# An antibody Fv against ribosomal protein L7

The binder covers a largely helical face of the 50S ribosomal protein L7 from Ruminococcus, together with the neighbouring loops and strand. The structures and outcomes described here all come from computation, and none has been checked at the bench.

Target sequence: MRRWNMHYRQNWQGILSICRKAGKLAMGLEPTKDAMYCGTVSGVLVASDASAKTRKEAAFYCGQAQVPCLELAFTKADFAQMIGRGSGVLAICDDGFFRKMQLLAEQEKQEPRGEA

Starting design: VH: EVQLQQSGAELVRPGASVKLSCTTSGFIFNYLTLHWVKQRPEQGLEWIGRLAPRDGGTKYDPKFQGKATITVDTSSNTAYLHLSSLTSEDTAVYYCDGKDLDDVPDYWGPGTSVTVSS VL: DIVMTQSPSSLTVTTGEKVTMTCKSSQSLANNIYGNNLLTWYQQKPGQSPKLLIYWASNRYSGVPDRFTGSGSGTDFTLSISGVQAEDLAVYYCQNQYQPPYTFGAGTKLELK

Computed backbone of the complex, before any changes:
């Protein structure tokens, strides 16, 4: 197990936990769509094990709401462990939080994940 | 078919303010994200900001903060673009563009011409 | 802010020729779920409002002729018109629809001889 892989996970857990505590995290496809109608969504995160149907719906609504949609290496179980509830789709309802998440996601492309 | 209607042309003096309107039927109005777009003469399109459906919220290009304010009157199904402290740089056609969260097409209004003349 | 750079600024062609124009974004417009690229092409004919031409980089909107083809991904996008017709006289704009501000390119003006 590589230490920087655990560091990357800890960074994500930290920012997701703060985002939820601030009331800026919607969990699930229907709460995400409701937040899109309220204009509060800055971006959407999709679990690596989200179903094909969930992925297709997330991609469609993100296109229509004109917000970024990021697929992460984290499963629904990983999200449950990080923030208490496993969901295939998370909406981030704050520009500042989502911008930091975009930067973290770019680090994933540049840094090795733990052993697969 | 959804049609957006926009208010008529404006001729205004520098330093004044103007309020432009964009409307459609009340049923459709509540499902559209309404974007405002500026086009100066012989120039390209500039995104100003948008109003989310159901009187949700607004977002702006930082270049227009302090210049442009988007508001809504839900009783008349009308969105407004307020432009303040007008200068010659504000002489342009202003479009509203409606996008349905659940459908692909977007719906452009015909534009409102604003001329700022000293 | 995402900067959209269109090239060339203008084209002069004859009817029936193929034209190609490009749009480059300063950062990726890809939502990586189904390869969606939130790049939209608009056509604006003289004296008219813009009209939706291509959405998600490569999808023709209903009623758009087959001669219009959008392609590209990430940061590099292309609009091609095979067999240009007189009615294609317009300015073509690309727009970032990935995240706000939803910036436009400066446009490519298509002129016919």
């Amino acid at each position: 197990m590589r230490r920087w892989n655990m560091h990357y996970r800890q960074n994500w857990q930290g920012i997701l936990s703060i985002c939820r505590k601030a009331g800026k995290l919607a969990m699930g496809l229907e709460p995400t769509k409701d937040a899109m109608y309220c204009g509060t969504v800055s971006g959407v995160l999709v679990a690596s094990d989200a179903s094909a149907k969930t992925r297709k719906e997330a991609a469609f609504y993100c296109g229509q709401a004109q917000v970024p949609c990021l697929e992460l290496a984290f499963t629904k179980a990983d999200f449950a462990q990080m923030i208490g509830r496993g969901s295939g789709v998370l909406a981030i309802c704050d520009d500042g939080f989502f911008r930091k998440m975009q930067l973290l996601a770019e680090q994933e492309k540049q840094e090795p994940r733990g052993e697969a | 078919e959804v049609q957006l209607q926009q208010s008529g042309a404006e001729l205004v003096r520098p330093g004044a303010s103007v309020k432009l309107s964009c409307t459609t039927s009340g049923f459709i109005f509540n499902y559209l994200t309404l974007h405002w777009v500026k086009q100066r003469p012989e120039q390209g399109l500039e995104w100003i900001g948008r109003l989310a459906p159901r009187d949700g919220g607004t977002k702006y290009d930082p270049k227009f903060q302090g210049k442009a304010t988007i508001t809504v009157d839900t009783s008349s199904n009308t969105a407004y673009l307020h432009l303040s402290s007008l200068t010659s740089e504000d002489t342009a056609v202003y479009y509203c563009d409606g996008k349905d969260l659940d459908d692909v097409p977007d719906y452009w209004g015909p534009g409102t011409s604003v001329t700022v003349s000293s | 802010d995402i900067v959209m750079t269109q090239s060339p600024s203008s084209l002069t062609v004859t009817t029936g020729e193929k034209v190609t124009m490009t749009c480059k974004s300063s950062q990726s417009l890809a939502n990586n779920i189904y390869g969606n690229n939130l790049l939209t092409w608009y056509q604006q004919k003289p004296g008219q409002s813009p009209k939706l031409l291509i959405y998600w980089a490569s999808n023709r909107y209903s009623g758009v002729p087959d001669r219009f083809t959008g392609s590209g991904s990430g940061t590099d996008f292309t609009l091609s018109i095979s067999g240009v017709q007189a009615e294609d006289l317009a300015v073509y704009y690309c727009q970032n629809q990935y995240q706000p501000p939803y910036t436009f390119g400066a446009g490519t003006k298509l002129e016919l001889k």

Residues are numbered sequentially along each chain, not by an antibody scheme. At the start, the heavy chain surrounds target Y37, light-chain CDR-L1 reaches target R55 and C69, and both chains meet at target Q66.

1. Heavy-chain G56->Y and K99->L with light-chain I33->L give a mutant predicted to bind far worse than the starting design. K99 normally lies against target Q64 and Q66, I33 rests on target V46, R55 and C69, and G56 has no stable contact. The mutant cannot be placed reliably, so the responsible substitution is unclear.

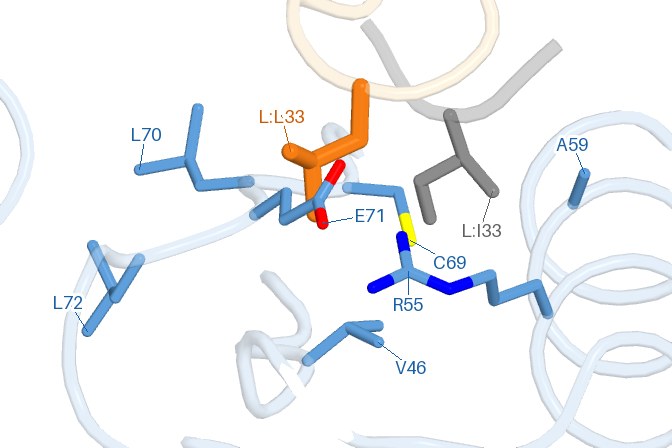
Light-chain I33->L overlaid on the earlier pose near target V46, R55 and C69, with the old side chain gray, the new one orange and the target blue. Dashes in these pictures mark polar contacts in a single prediction; the description keeps to bonds found in a majority of the models.

2. With light-chain Y34->K and Q97->S, predicted binding is much worse and no dependable pose emerges. Y34 sits against target R55, K56 and A59, and Q97 against target Q66. A lysine beside two basic residues may be repelled, although it is not tried alone.

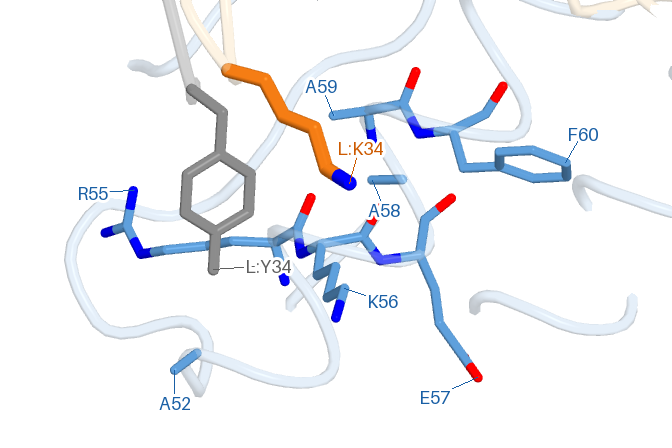
Light-chain Y34->K overlaid on the earlier pose, by target R55, K56 and A59.

3. Combining heavy-chain G57->F and V104->T with light-chain P100->Y is also predicted to weaken binding greatly. The original residues only graze target C38, Q64 and Q66, respectively, so lost contacts hardly explain the uncertain pose. Aromatic rings replacing glycine and proline could crowd the interface or reshape the loops.

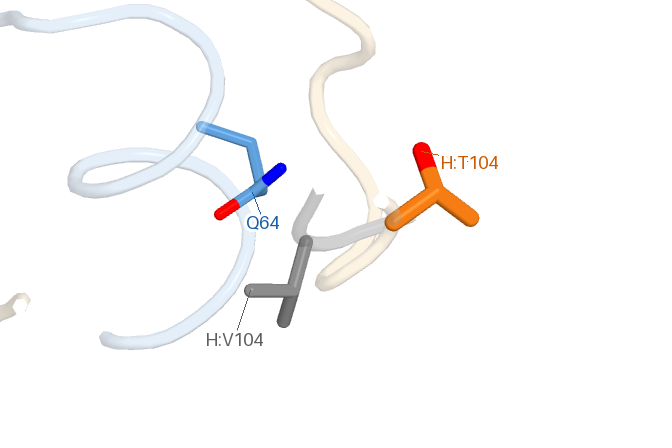
Heavy-chain V104->T overlaid on the earlier pose, by target Q64.

4. The heavy-chain H35->N, K99->S mutant is predicted to bind far worse, again without a trustworthy pose. H35 hydrogen-bonds to target Q66 and K99 lies along target Q64 and Q66, so shortening both plausibly leaves these glutamines unsupported.

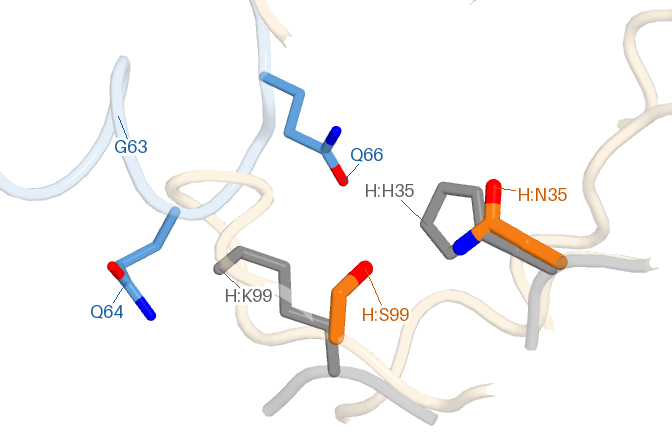
Heavy-chain H35->N and K99->S overlaid on the earlier pose, by target Q64 and Q66.

5. Heavy-chain D100->S plus light-chain N31->F leaves predicted binding about the same, and the starting design stays. Serine keeps the hydrogen bond to target Q64, which uses the binder's backbone. Phenylalanine trades hydrogen bonds to the backbone of target V67 and C69 for packing on target A59 and C62, while light-chain I33 loses touch with target V46 and C69.

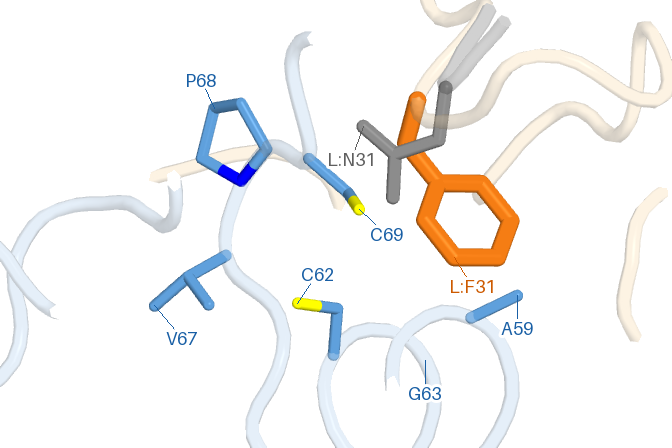
Light-chain N31->F among target A59, C62, V67 and C69.

6. Heavy-chain H35->L and K59->Y make little difference to predicted binding and are not kept. Leucine packs on target Q66 instead of hydrogen-bonding to it, and the salt bridge from K59 to target D95 disappears. The pose shifts, bringing heavy-chain T33, W47 and R50 onto target Q66, which may offset the losses.

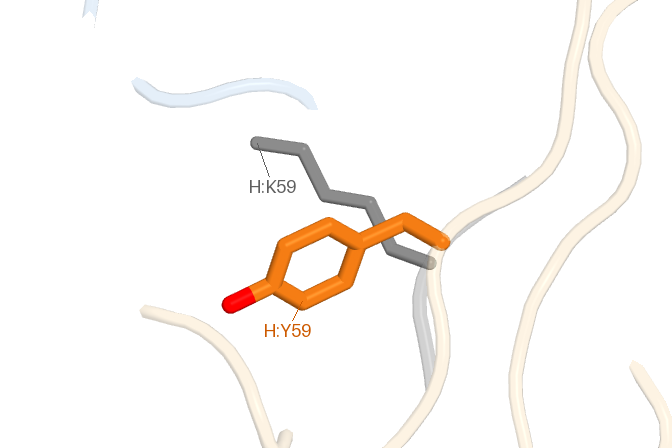
Heavy-chain K59->Y, with the old binder overlaid on the new pose and no target residue near enough to draw.

7. The mutant carrying heavy-chain D100->E and light-chain Y98->N is predicted to bind much worse and has no reliable pose. Position 100 bonds through its backbone and has already accepted serine, so suspicion falls more on removing the Y98 ring from target P68. Aromatic rings suit proline, but this pair cannot settle the cause.

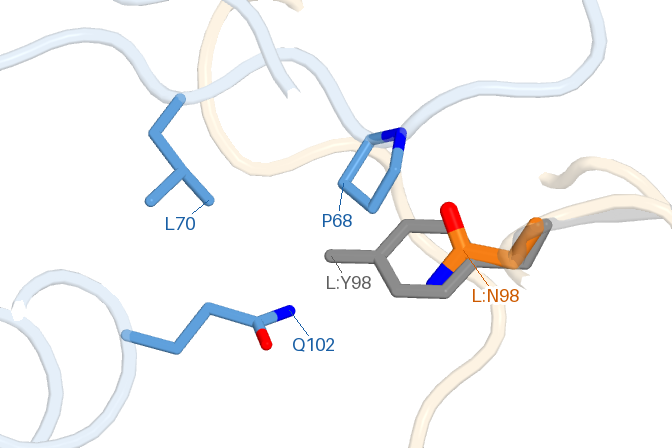
Light-chain Y98->N overlaid on the earlier pose, by target P68, L70 and Q102.

8. Light-chain N32->T and I33->V are predicted to bind better, and this becomes the best design so far. Where N32 only brushes the target, T32 pairs backbone to backbone with target C69 and hydrogen-bonds to the backbone of target E71. V33 keeps the isoleucine's contacts and adds target L70 and E71. Together, these compact β-branched residues seem to let the loop settle along the strand.

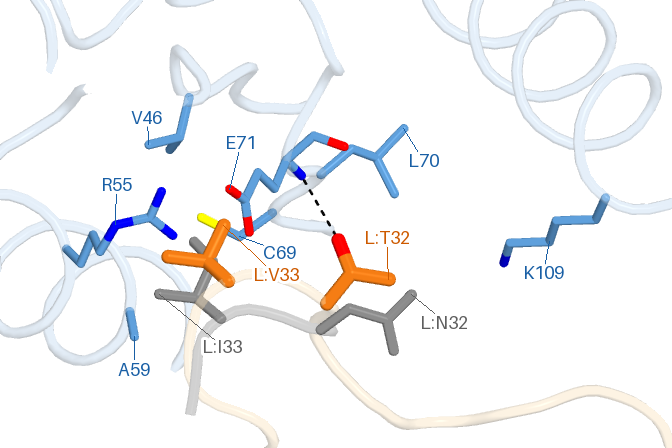
Light-chain N32->T and I33->V beside target V46, R55, C69, L70 and E71.

9. Adding heavy-chain V104->N with light-chain N31->V and Y102->L makes predicted binding far worse than that of the best design so far. N31 holds target C69, and Y102 packs on target Q66 and hydrogen-bonds to its backbone, something a leucine side chain cannot do. V104 is marginal to the interface. With no credible pose, the causes remain entangled.

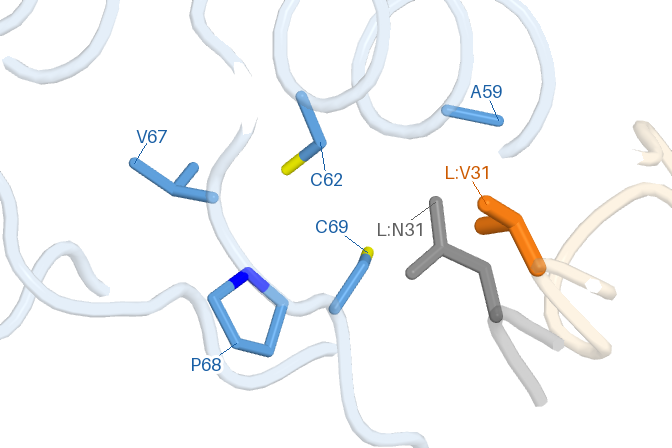
Light-chain N31->V near target V67, P68 and C69.

10. Heavy-chain G57->N and D103->K improve predicted binding, and both are carried forward. Unlike the glycine, N57 hydrogen-bonds to the backbone of target C38 and packs on target G39. K103 retains the backbone bond to target Q64 despite the reversed charge. Heavy-chain R54 gains a salt bridge to target D34, and CDR-H2 closes on target C38, perhaps outweighing lost contacts with target Y37 and Y61.

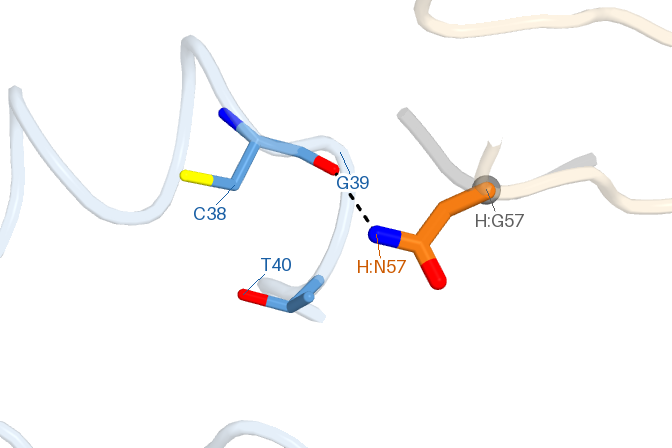
Heavy-chain G57->N beside target C38, G39 and T40.

11. With heavy-chain Y31->E and L101->V and light-chain T32->S, the design is predicted to bind worse. E31 still meets target Y37, and S32 keeps both strand bonds. V101, however, reaches only target Y37, whereas leucine also touches target M36, Q64 and A65. That lost packing is a likely cost, as is the broken bridge from heavy-chain R54 to target D34.

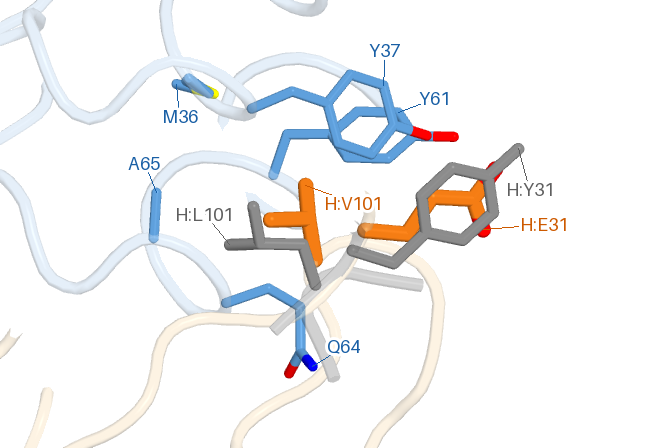
Heavy-chain L101->V and Y31->E near target M36, Y37, Q64 and A65.

12. Heavy-chain R54->Y with light-chain N36->I and Q99->S is predicted to bind far worse. Y54 keeps target C38 but gives up target D34 and Y37. S99 loses the glutamine's hydrogen bond to target Q102 and most of its packing on target P68. The pose shifts, and the new contact between I36 and target A59 apparently cannot compensate.

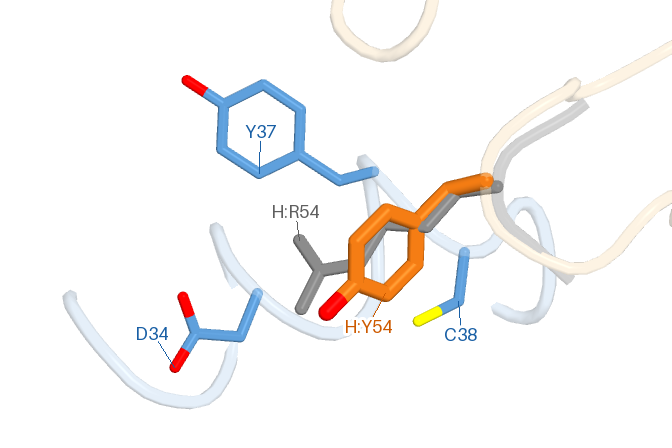
Heavy-chain R54->Y near target D34, Y37 and C38.

13. Heavy-chain D55->S with light-chain Y34->E and Q97->S is predicted to bind better and becomes the best design so far. S55 adds a hydrogen bond to the backbone of target C38. E34 forms a salt bridge with target R55 while still lying against target K56 and A59, and S97 preserves the contacts with target Q66. Credit cannot be divided, but Q97->S also appears in mutant 2, strengthening the suspicion that lysine at light-chain 34 is the trouble there.

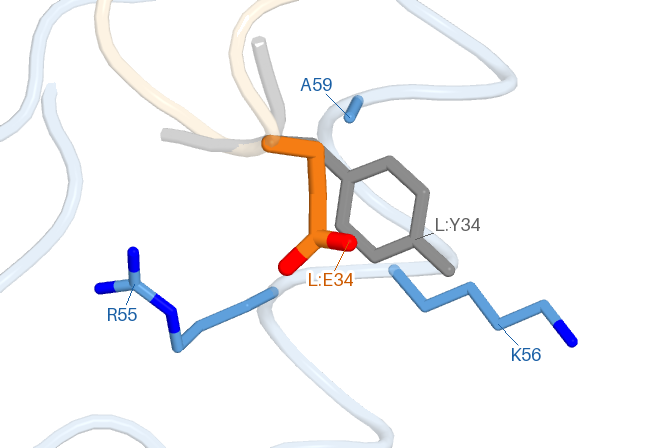
Light-chain Y34->E beside target R55, K56 and A59.

14. Predicted binding is worse with heavy-chain R50->S and K103->R plus light-chain Y102->Q. R103 and the new glutamine preserve their predecessors' contacts, but S50 no longer reaches target G39, whose backbone the arginine binds. Heavy-chain N57 picks up a bond there, yet light-chain S97 loses its bond to target Q66. Either loss could contribute.

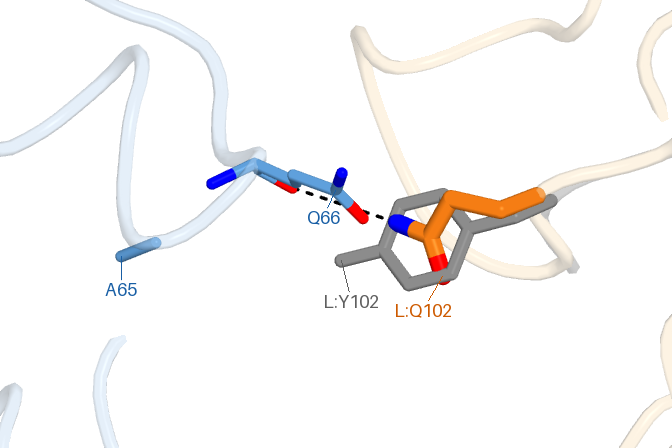
Light-chain Y102->Q beside target A65 and Q66.

15. Heavy-chain A52->T and D102->W with light-chain N31->V are predicted to bind worse. All three gain neighbours: T52 adds target G39, W102 adds target K33 and Y61, and V31 adds target A59 while leaving target P68. Meanwhile, heavy-chain R50, R54 and D100 each lose a contact. The added bulk may displace the loops, though the contacts give no clear explanation.

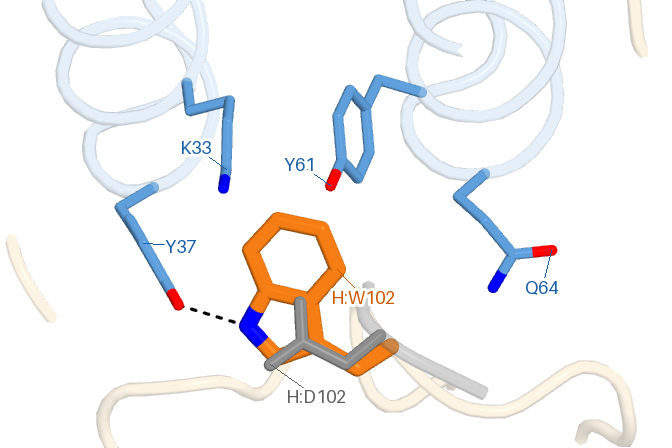
Heavy-chain D102->W among target K33, Y37, Y61 and Q64.

16. Heavy-chain N30->T with light-chain N31->Q and S97->G leaves predicted binding essentially unchanged and is not kept. Heavy-chain position 30 stays at the fringe of target Y37. The longer Q31 hydrogen-bonds to the backbone of target A59 instead of C69, and G97 gives up the bond to target Q66, which thus seems dispensable in this combination.

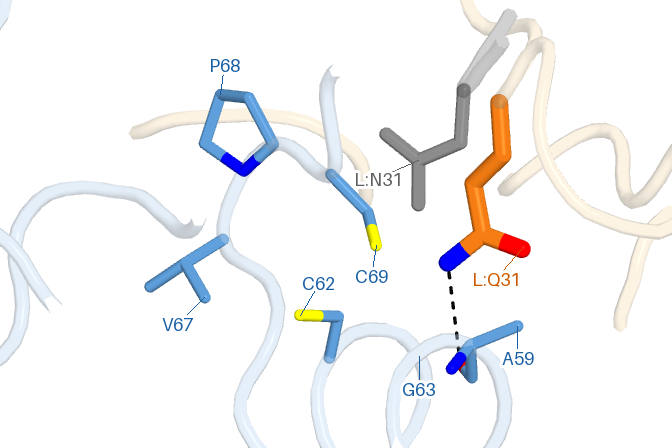
Light-chain N31->Q between target A59 and C69.

17. The mutant with heavy-chain R54->K and D100->Y and light-chain L38->T is predicted to bind about as well as the best design so far, which stays. K54 still packs on target Y37 and C38, and Y100 keeps the backbone bond to target Q64. T38 largely withdraws from target G63, and heavy-chain D102 moves from target Y37 to Y61, at little apparent net cost.

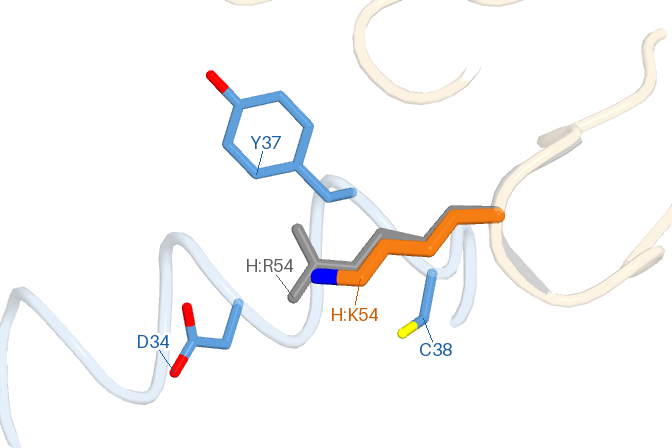
Heavy-chain R54->K near target D34, Y37 and C38.

The best design overall is mutant 13, which has a confidently modelled interface and is predicted to bind far better than the start. It carries heavy-chain D55->S, G57->N and D103->K, and light-chain N32->T, I33->V, Y34->E and Q97->S.

Final design: VH: EVQLQQSGAELVRPGASVKLSCTTSGFIFNYLTLHWVKQRPEQGLEWIGRLAPRSGNTKYDPKFQGKATITVDTSSNTAYLHLSSLTSEDTAVYYCDGKDLDKVPDYWGPGTSVTVSS VL: DIVMTQSPSSLTVTTGEKVTMTCKSSQSLANTVEGNNLLTWYQQKPGQSPKLLIYWASNRYSGVPDRFTGSGSGTDFTLSISGVQAEDLAVYYCQNSYQPPYTFGAGTKLELK

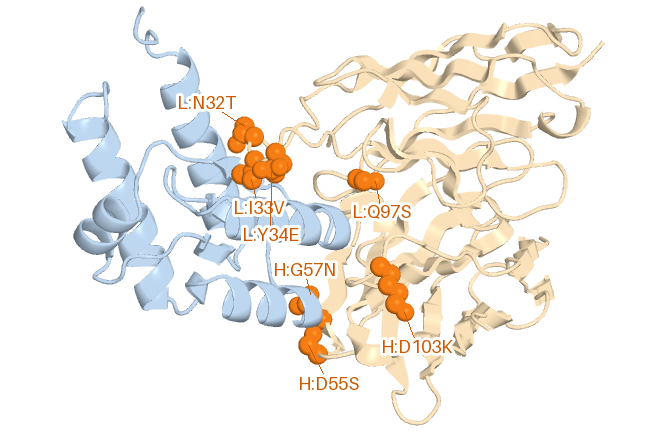
The final complex, with the target pale blue, the binder pale orange and the substituted side chains as orange spheres.

The predictions favor a binder that engages the target's exposed backbone on both sides of the site. That means compact threonine and valine at light-chain 32 and 33 along target C69 to E71, and small polar residues at heavy-chain 55 and 57, with R50, at target C38 and G39. Beside target R55 and K56, they favor an acidic residue at light-chain 34.

Between these regions, they favor keeping heavy-chain L101 against target Y37, Q64 and A65, heavy-chain K99 on target Q64, light-chain Y102 on target Q66, and light-chain Y98 and Q99 on target P68. Heavy-chain 100 and 103 bond to target Q64 through their backbones and accept several side chains. Shortening those central residues, placing lysine at light-chain 34, or adding aromatic rings at heavy-chain 54, 56, 57 or 102 all accompany worse predicted binding. Since every substitution comes with others, these preferences remain inferences.